# Reshaping a minibinder against sarcosine oxidase subunit gamma

A loop glutamine, approached by both the second and third helices of a 67-residue minibinder, marks this site on sarcosine oxidase subunit gamma from Roseobacteraceae. Nearby lie several arginines, a lysine, a proline and a helix bearing a tyrosine.

Target sequence: MSDIATALGGARYEGFALVEEAPAGGMIALRGDWSDLGPALSSALGVEIPQTRRIVTEGERSLAWMSPDEALVLLPVDKVAETVRRITEGAGDAFVTATDVSDMRAVFRISGEGTGPREVLSKLCPVDMRSLEVEELRRTRLSQVPAAFWIGRDGTITVICFRSVAAYAFEVLTRAARPGTEVGHLAS

Starting binder sequence: GISYKDYFDEEEKAGLKVRVEYFAKNPEDFLFQKDAALKTGDEEIKLYFEAFIQFIRKNFPGFKALQ

Folding the sequences together gives this model.
């Protein structure tokens, strides 16, 4: 089993929320209409197909709805090549692409008590974090850079962005998490 | 110029209000993000930040970091 090296060496900051870089793991980006993506992914992964703006997790695999024509699969690195092959074969003649993007992303986890993680994201993203549900995924901008994030069942927010902007992403996340910078909109 | 309405739907605009309050209380962070956007050379990042500036000017005319 091989690991994907982190962009920032596992960077970590303890503010009013904990901001950590995590290993990216295996990632497959898919493009195609969901009428084609659904059958190909169901055949290859055996996980439930997510509803609009949702992420489904079963064991070590997650399947995220990214857009009307885009999905993201999270899985162990050593399963990526086989899974790309299975998706491609399952798609047959349909217009579906599957691309291993495991070494092209950075992953951050924001955790903490109460609404701390939501507060950090609310400072950076054009998303009303009061209304975001557990396992609802948003593809948006973290500050100015493209990113996707969702809230896990334990309240931890996972943020995925391009590896090339990892240093910027970490900087804005940690600035937003500094003690004493709370805006407090979510706490009341 | 760019219309912020082309970049932000109504849900996004609601979220931007919290960002503006954060920046009002922390103007150095606003300046950091502004400087980063200007340095990028990436036109989409510049346009996004310009749309955000337009949103601030229209909805928060007393925002001092833009004056």
């Amino acid at each position: 089993m091989s690991d994907i090296a982190t962009a920032l060496g596992g960077a970590r900051y303890e503010g009013f929320a904990l901001v950590e870089e995590a290993p990216a793991g295996g990632m497959i980006a898919l493009r195609g209409d969901w009428s084609d993506l659904g059958p190909a992914l169901s055949s290859a992964l055996g996980v439930e197909i997510p509803q609009t703006r949702r992420i489904v997790t079963e064991g070590e695999r997650s399947l995220a709805w990214m857009s009307p024509d885009e999905a993201l699969v999270l899985l162990p690195v050593d399963k990526v090549a086989e899974t790309v092959r299975r998706i491609t074969e399952g798609a047959g003649d349909a217009f579906v692409t599957a691309t291993d993007v495991s070494d092209m992303r950075a992953v951050f986890r924001i955790s903490g008590e109460g609404t701390g993680p939501r507060e950090v994201l609310s400072k950076l993203c054009p998303v009303d974090m009061r209304s975001l549900e557990v396992e609802e995924l948003r593809r948006t901008r973290l500050s100015q850079v493209p990113a996707a994030f969702w809230i896990g069942r334990d309240g931890t927010i996972t943020v995925i962005c391009f590896r090339s902007v990892a240093a910027y992403a970490f900087e804005v996340l940690t600035r937003a998490a500094r003690p004493g910078t709370e805006v407090g909109h979510l706490a009341s | 110029g760019i219309s912020y309405k082309d970049y932000f739907d109504e849900e996004e605009k609601a979220g931007l209000k919290v960002r503006v309050e954060y920046f009002a209380k922390n103007p150095e962070d606003f300046l950091f993000q502004k400087d980063a956007a200007l340095k990028t050379g990436d036109e989409e990042i510049k346009l996004y930040f310009e749309a955000f500036i337009q949103f601030i000017r229209k909805n928060f005319p007393g925002f001092k970091a833009l004056q």

All structures and binding effects here are computed, not measured. Each mutant is built on the baseline, the best design so far, and compared with it.

## Glu11Val

Glu11, in binder helix 1, forms a salt bridge with target Arg138. Would Glu11Val alter predicted binding?

Result: Yes, binding is predicted to weaken. The mutant cannot be placed reliably on the target, so its contacts are unknown. Valine cannot pair with arginine, which probably explains the loss.

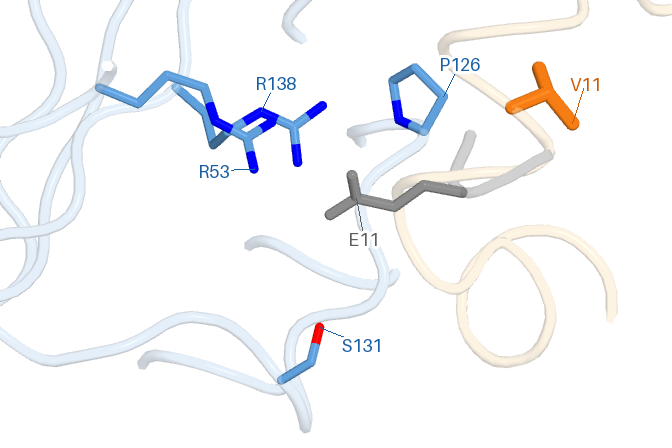
Glu11Val laid onto the earlier design's pose, with the old side chain gray, the new one orange and target residues, including Pro126 and Arg138, blue. Each close-up shows one of several predicted models, with close polar atoms joined by dashes; the description keeps to bonds found in a majority of the models.

## Arg19Gln

Arg19, in binder helix 1, lies against target Lys123 and Leu124 and hydrogen-bonds to the Lys123 backbone. Is Arg19Gln a predicted improvement or a regression?

Result: A predicted improvement, and the new baseline. Gln19 keeps the packing without that bond. Binder Gln33 gains hydrogen bonds to target Gln144 and Tyr168. Removing a positive charge beside Lys123 may ease repulsion.

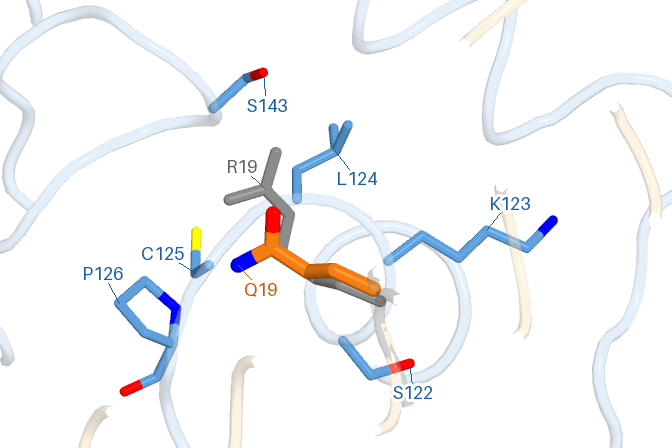
Arg19Gln beside target Lys123, Leu124 and Cys125.

## Leu16Tyr + Gln33Tyr + Phe49Leu

Binder Leu16 rests on target Pro126, Gln33 in helix 2 hydrogen-bonds to target Ser143, Gln144 and Tyr168, and Phe49 in helix 3 grazes Gln144. Which way do these changes move predicted binding?

Result: Steeply downward, as modelled. The binder shifts, with Tyr16 still on Pro126 and Leu49 against Gln144. Tyr33 trades the old hydrogen bonds for contacts with target Leu124, Val172, Arg175 and the Ala176 backbone. That trade is a plausible cause, though no change is isolated.

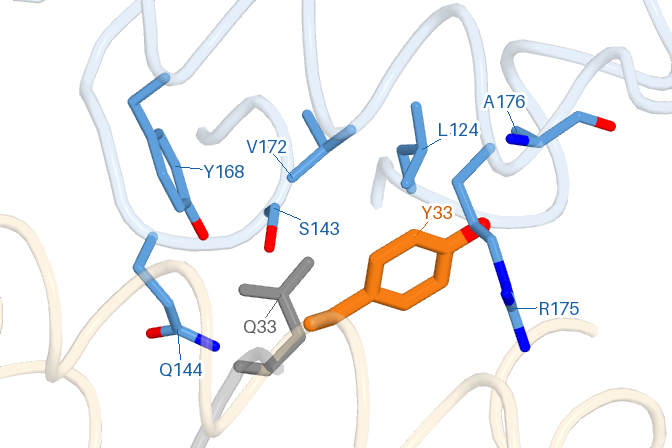
Gln33Tyr among target Ser143, Gln144, Tyr168, Val172 and Arg175.

## Phe32Asp

Phe32, in binder helix 2, nestles against target Tyr168, Glu171, Val172 and Arg175. Would Phe32Asp be expected to bind any differently?

Result: Yes, far more weakly in the prediction, with no dependable placement. Aspartate likely fails because it removes a broad nonpolar surface and brings negative charge near Glu171.

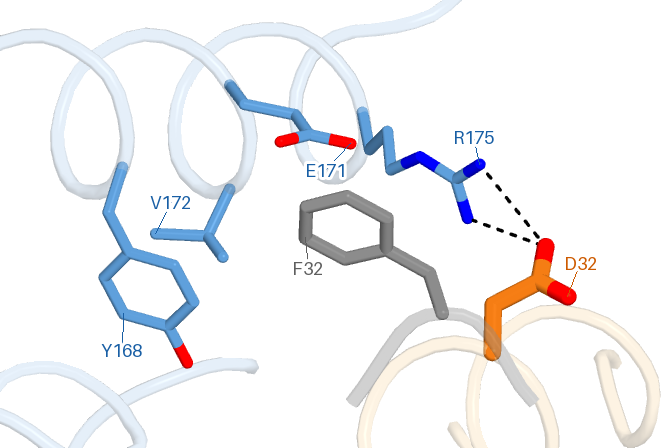
Phe32Asp with target Tyr168, Glu171, Val172 and Arg175.

## Leu16Ile + Gln33Ala + Glu44Trp

Binder Leu16 touches target Pro126, Gln33 bonds to target Ser143, Gln144 and Tyr168, and Glu44 in helix 3 now only brushes target Arg141. Is this mutant a computed advance or a setback?

Result: A large computed setback. Ile16 retains Pro126, Trp44 hardly meets Arg141, and Ala33 scarcely reaches its former partners. Losing the glutamine's hydrogen bonds again looks costly, but the other changes may contribute.

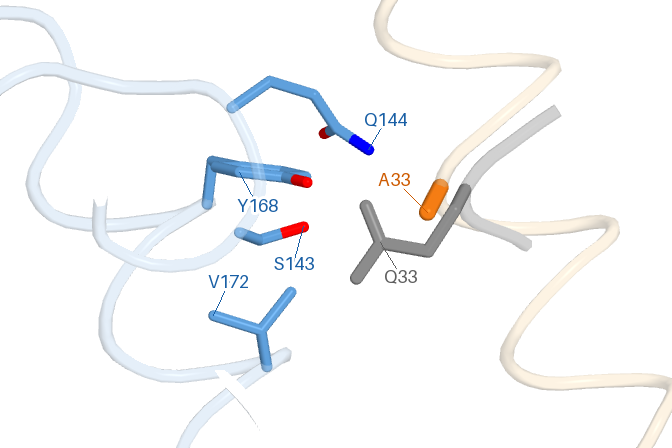
Gln33Ala near target Ser143, Gln144 and Tyr168.

## Asp29Glu

Asp29, in binder helix 2, lies against target Arg175 and forms salt bridges with it and Arg178. In which direction does Asp29Glu send predicted binding?

Result: Downward: predicted binding deteriorates greatly. Glu29 keeps both bridges, so its own contacts do not explain this. Binder Tyr22 and Tyr48 lose packing against target Ala176 and Ser143 respectively, hinting that the longer side chain disturbs the wider fit.

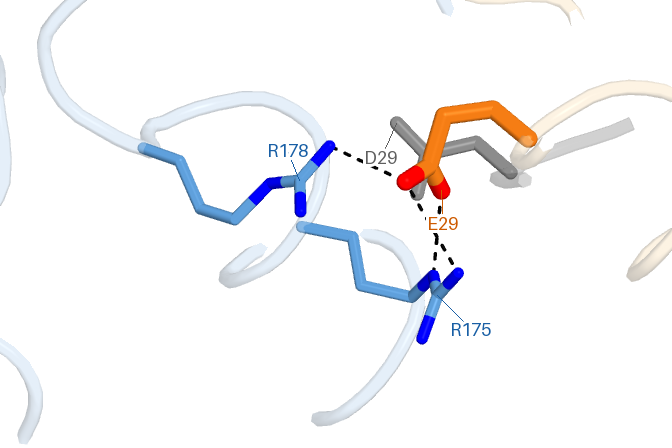
Asp29Glu with target Arg175 and Arg178.

## Glu12Phe

Glu12, in binder helix 1, leans on target Pro126. Would Glu12Phe make a difference to modelled binding?

Result: No, essentially none is predicted. Phe12 also leans on Pro126, suggesting that this contact accepts quite different side chains. The baseline keeps Glu12.

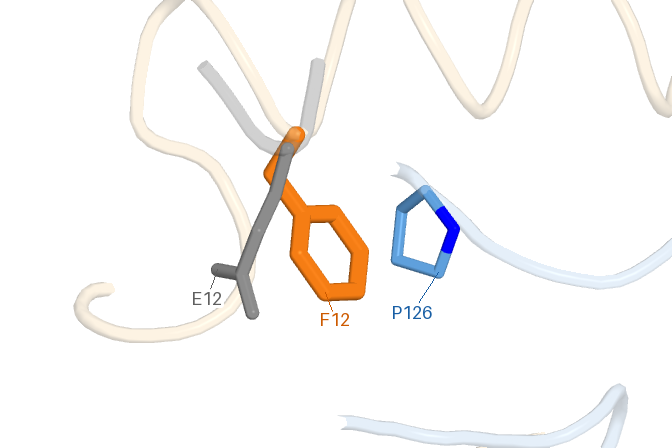
Glu12Phe beside target Pro126.

## Gln19Tyr + Glu21Gln + Tyr22Leu

Along binder helix 1, Gln19 contacts target Lys123 and Leu124, Glu21 hydrogen-bonds to target His185, and Tyr22 meets target Lys123 and Ala176. Is replacing them together a predicted gain or a loss?

Result: A large predicted loss, with no trustworthy binding arrangement. Extra bulk at 19, lost charge at 21 or reduced packing at 22 could each be responsible.

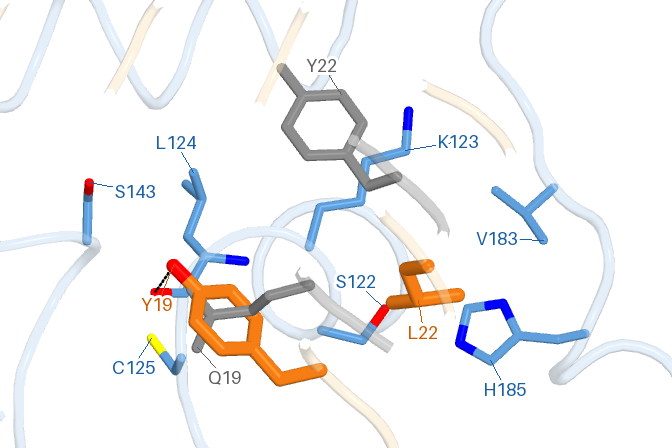
Gln19Tyr and Tyr22Leu near target Lys123, Leu124 and His185.

## Asn26Glu + Glu44Trp + Tyr48Ala

Binder loop residue Asn26 touches target Thr181, and Glu44 grazes target Arg141. Tyr48, in helix 3, lies across target Arg141, Ser143 and Gln144, hydrogen-bonding to the Ser143 backbone. Where do these changes take predicted binding?

Result: Far downward, by prediction. The binder repositions, and Trp44 meets target Val145 and Val165, while Glu26 and Ala48 make only glancing contacts. Losing the tyrosine may matter most, though this mutant cannot establish that.

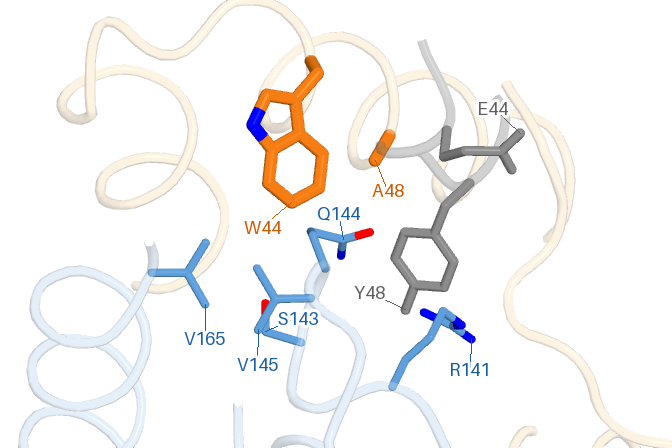
Tyr48Ala and Glu44Trp with target Arg141, Gln144, Val145 and Val165.

## Tyr48Thr

Binder Tyr48 spans target Arg141, Ser143 and Gln144. Would Tyr48Thr alone affect expected binding?

Result: Yes, much weaker binding is expected. Thr48 merely skims Arg141. It retains a hydroxyl but apparently lacks the ring's reach and packing surface, as would alanine.

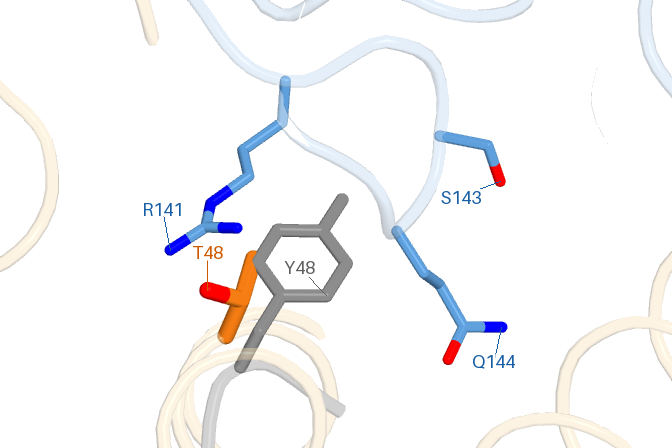
Tyr48Thr facing target Arg141, Ser143 and Gln144.

## Glu44Asp

Binder Glu44 has only marginal contact with target Arg141. Is Glu44Asp a modelled improvement or a regression?

Result: Neither; it is predicted to perform on par, and Glu44 stays. Asp44 is similarly peripheral, so shortening the side chain probably sacrifices little.

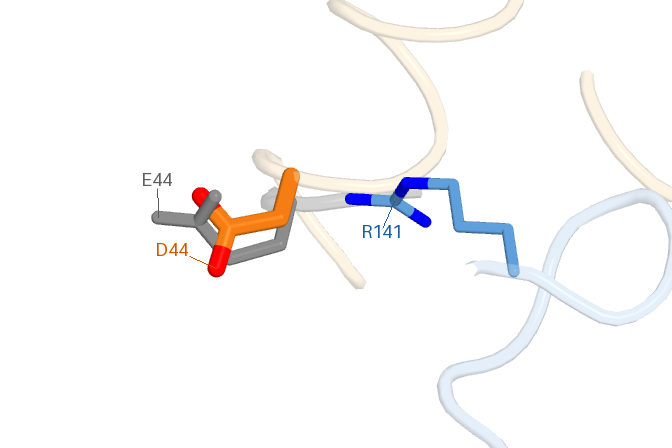
Glu44Asp near target Arg141.

## Ala36Tyr

Ala36, in binder helix 2, lightly touches target Gln144 and Tyr168. Which direction, if any, does predicted binding take with Ala36Tyr?

Result: Upward: predicted binding improves, and this becomes the baseline. Tyr36 settles against Tyr168, as does binder Gln33, while binder Gln19 gains a hydrogen bond to the target's Leu124 backbone. The ring likely fills space that alanine leaves open.

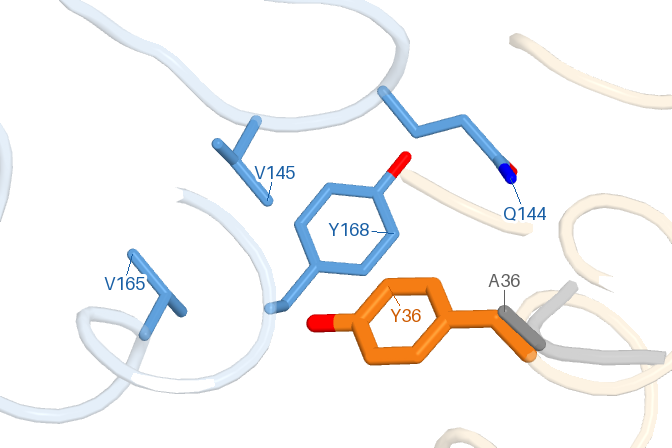
Ala36Tyr with target Gln144, Val145, Val165 and Tyr168.

## Tyr36Leu

Binder Tyr36 now rests against target Tyr168. Would Tyr36Leu be predicted to bind differently from this baseline?

Result: Yes, far more weakly, as computed. Leu36 still touches Tyr168, but binder Phe32 and Gln33 lose packing against target Val172 and Tyr168 respectively. A branched side chain may seat helix 2 less well than a flat ring does.

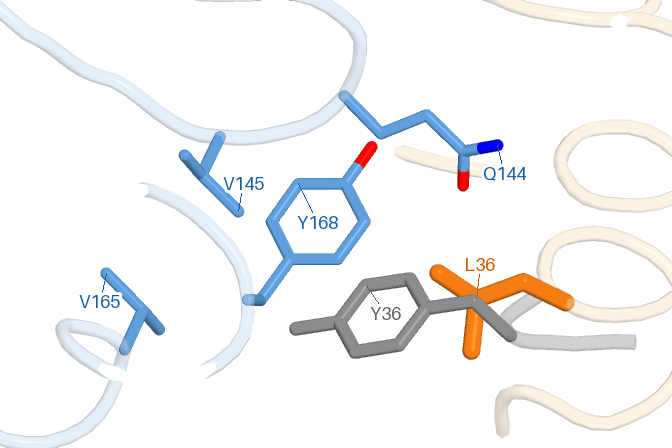
Tyr36Leu near target Val145 and Tyr168.

## Gln19Leu

Binder Gln19 lies against target Lys123 and Leu124 and bonds to the latter's backbone. Is Gln19Leu a step forward or back in predicted binding?

Result: Neither; the predictions are comparable, and Gln19 stays. Leu19 loses the hydrogen bond but keeps the packing and adds target Cys125. This fits the idea that an uncharged, medium-sized side chain suffices here.

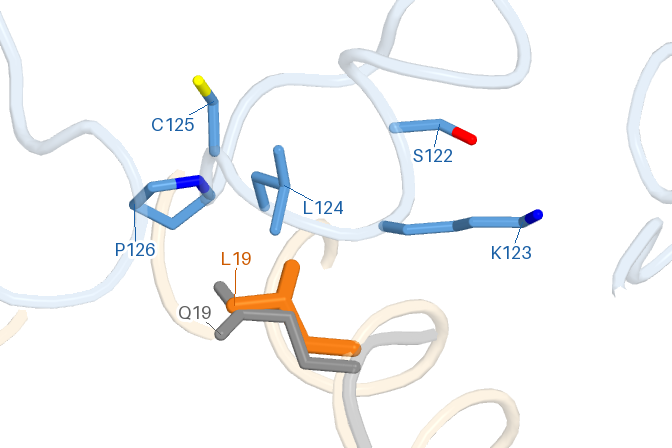
Gln19Leu alongside target Lys123, Leu124 and Cys125.

## Tyr36Met

Tyr36Met replaces the binder ring that contacts target Tyr168 with a flexible chain. Which way does modelled binding go?

Result: Downward: modelled binding deteriorates. Met36 still reaches Tyr168, so contact alone seems insufficient. Together with the alanine and leucine results, this suggests a preference for an aromatic surface.

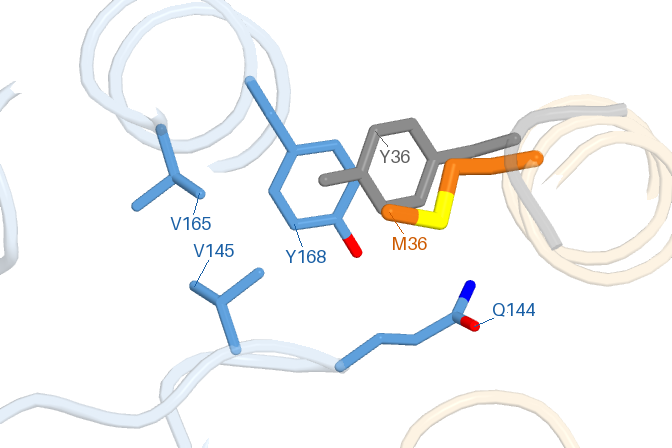
Tyr36Met near target Val145, Val165 and Tyr168.

## Ala14Lys + Ala51Leu + Lys58Glu

Binder Ala14, in helix 1, and Ala51 and Lys58, in helix 3, have no consistent contact with the target. Would changing them together affect predicted binding?

Result: Yes, stronger binding is predicted, and the mutant becomes the baseline. Lys14 just brushes target Asp128, while Leu51 and Glu58 remain off the interface. Binder Glu11 and Phe49 gain packing against target Asp128 and Gln144 respectively. Charge attraction or a steadier fold might help, but the contacts give no clear explanation and no single change can be credited.

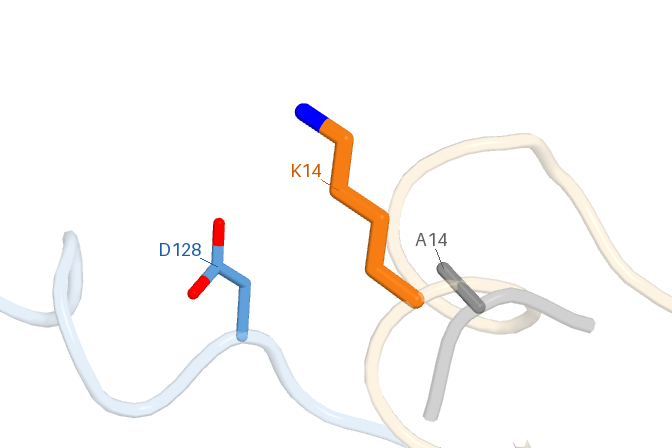
Ala14Lys near target Asp128.

## What this target wants from a binder

The best design carries Ala14Lys + Arg19Gln + Ala36Tyr + Ala51Leu + Lys58Glu. It is predicted to bind far better than the start, with a confidently modelled interface.

Final binder sequence: GISYKDYFDEEEKKGLKVQVEYFAKNPEDFLFQKDYALKTGDEEIKLYFELFIQFIRENFPGFKALQ

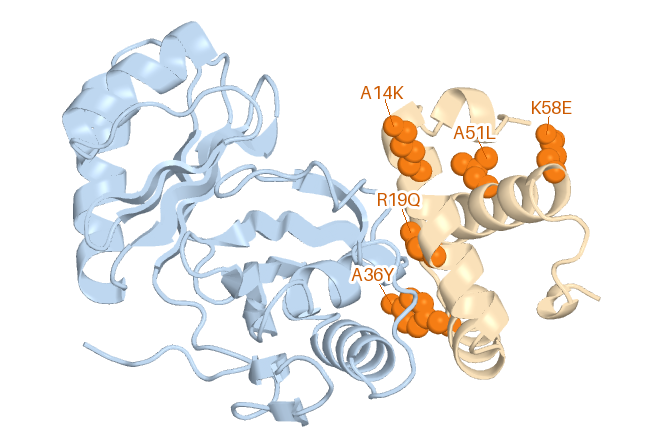
The whole final complex, with the target pale blue, the binder pale orange and side chains that differ from the start as orange spheres.

The predictions favor aromatic side chains at binder positions 32, 36 and 48. Phe32 and Tyr36 cover the target helix around Tyr168, while Tyr48 reaches target Arg141 and Gln144. They also favor well-placed polar groups: Glu11 against target Arg138, the short Asp29 against target Arg175 and Arg178, and probably Gln33 bonding to target Ser143, Gln144 and Tyr168, although it is never changed alone.

Beside target Lys123, binder position 19 does better with glutamine or leucine than with arginine. Positions 12 and 44 tolerate the single changes tried, and Lys14, Leu51 and Glu58 are supported only as a set.

The predictions argue against replacing the rings at 32, 36 and 48 with smaller, nonaromatic side chains, removing the acid at 11 or lengthening the one at 29. They also suggest caution in disturbing Gln33, or in changing positions 19, 21 and 22 together.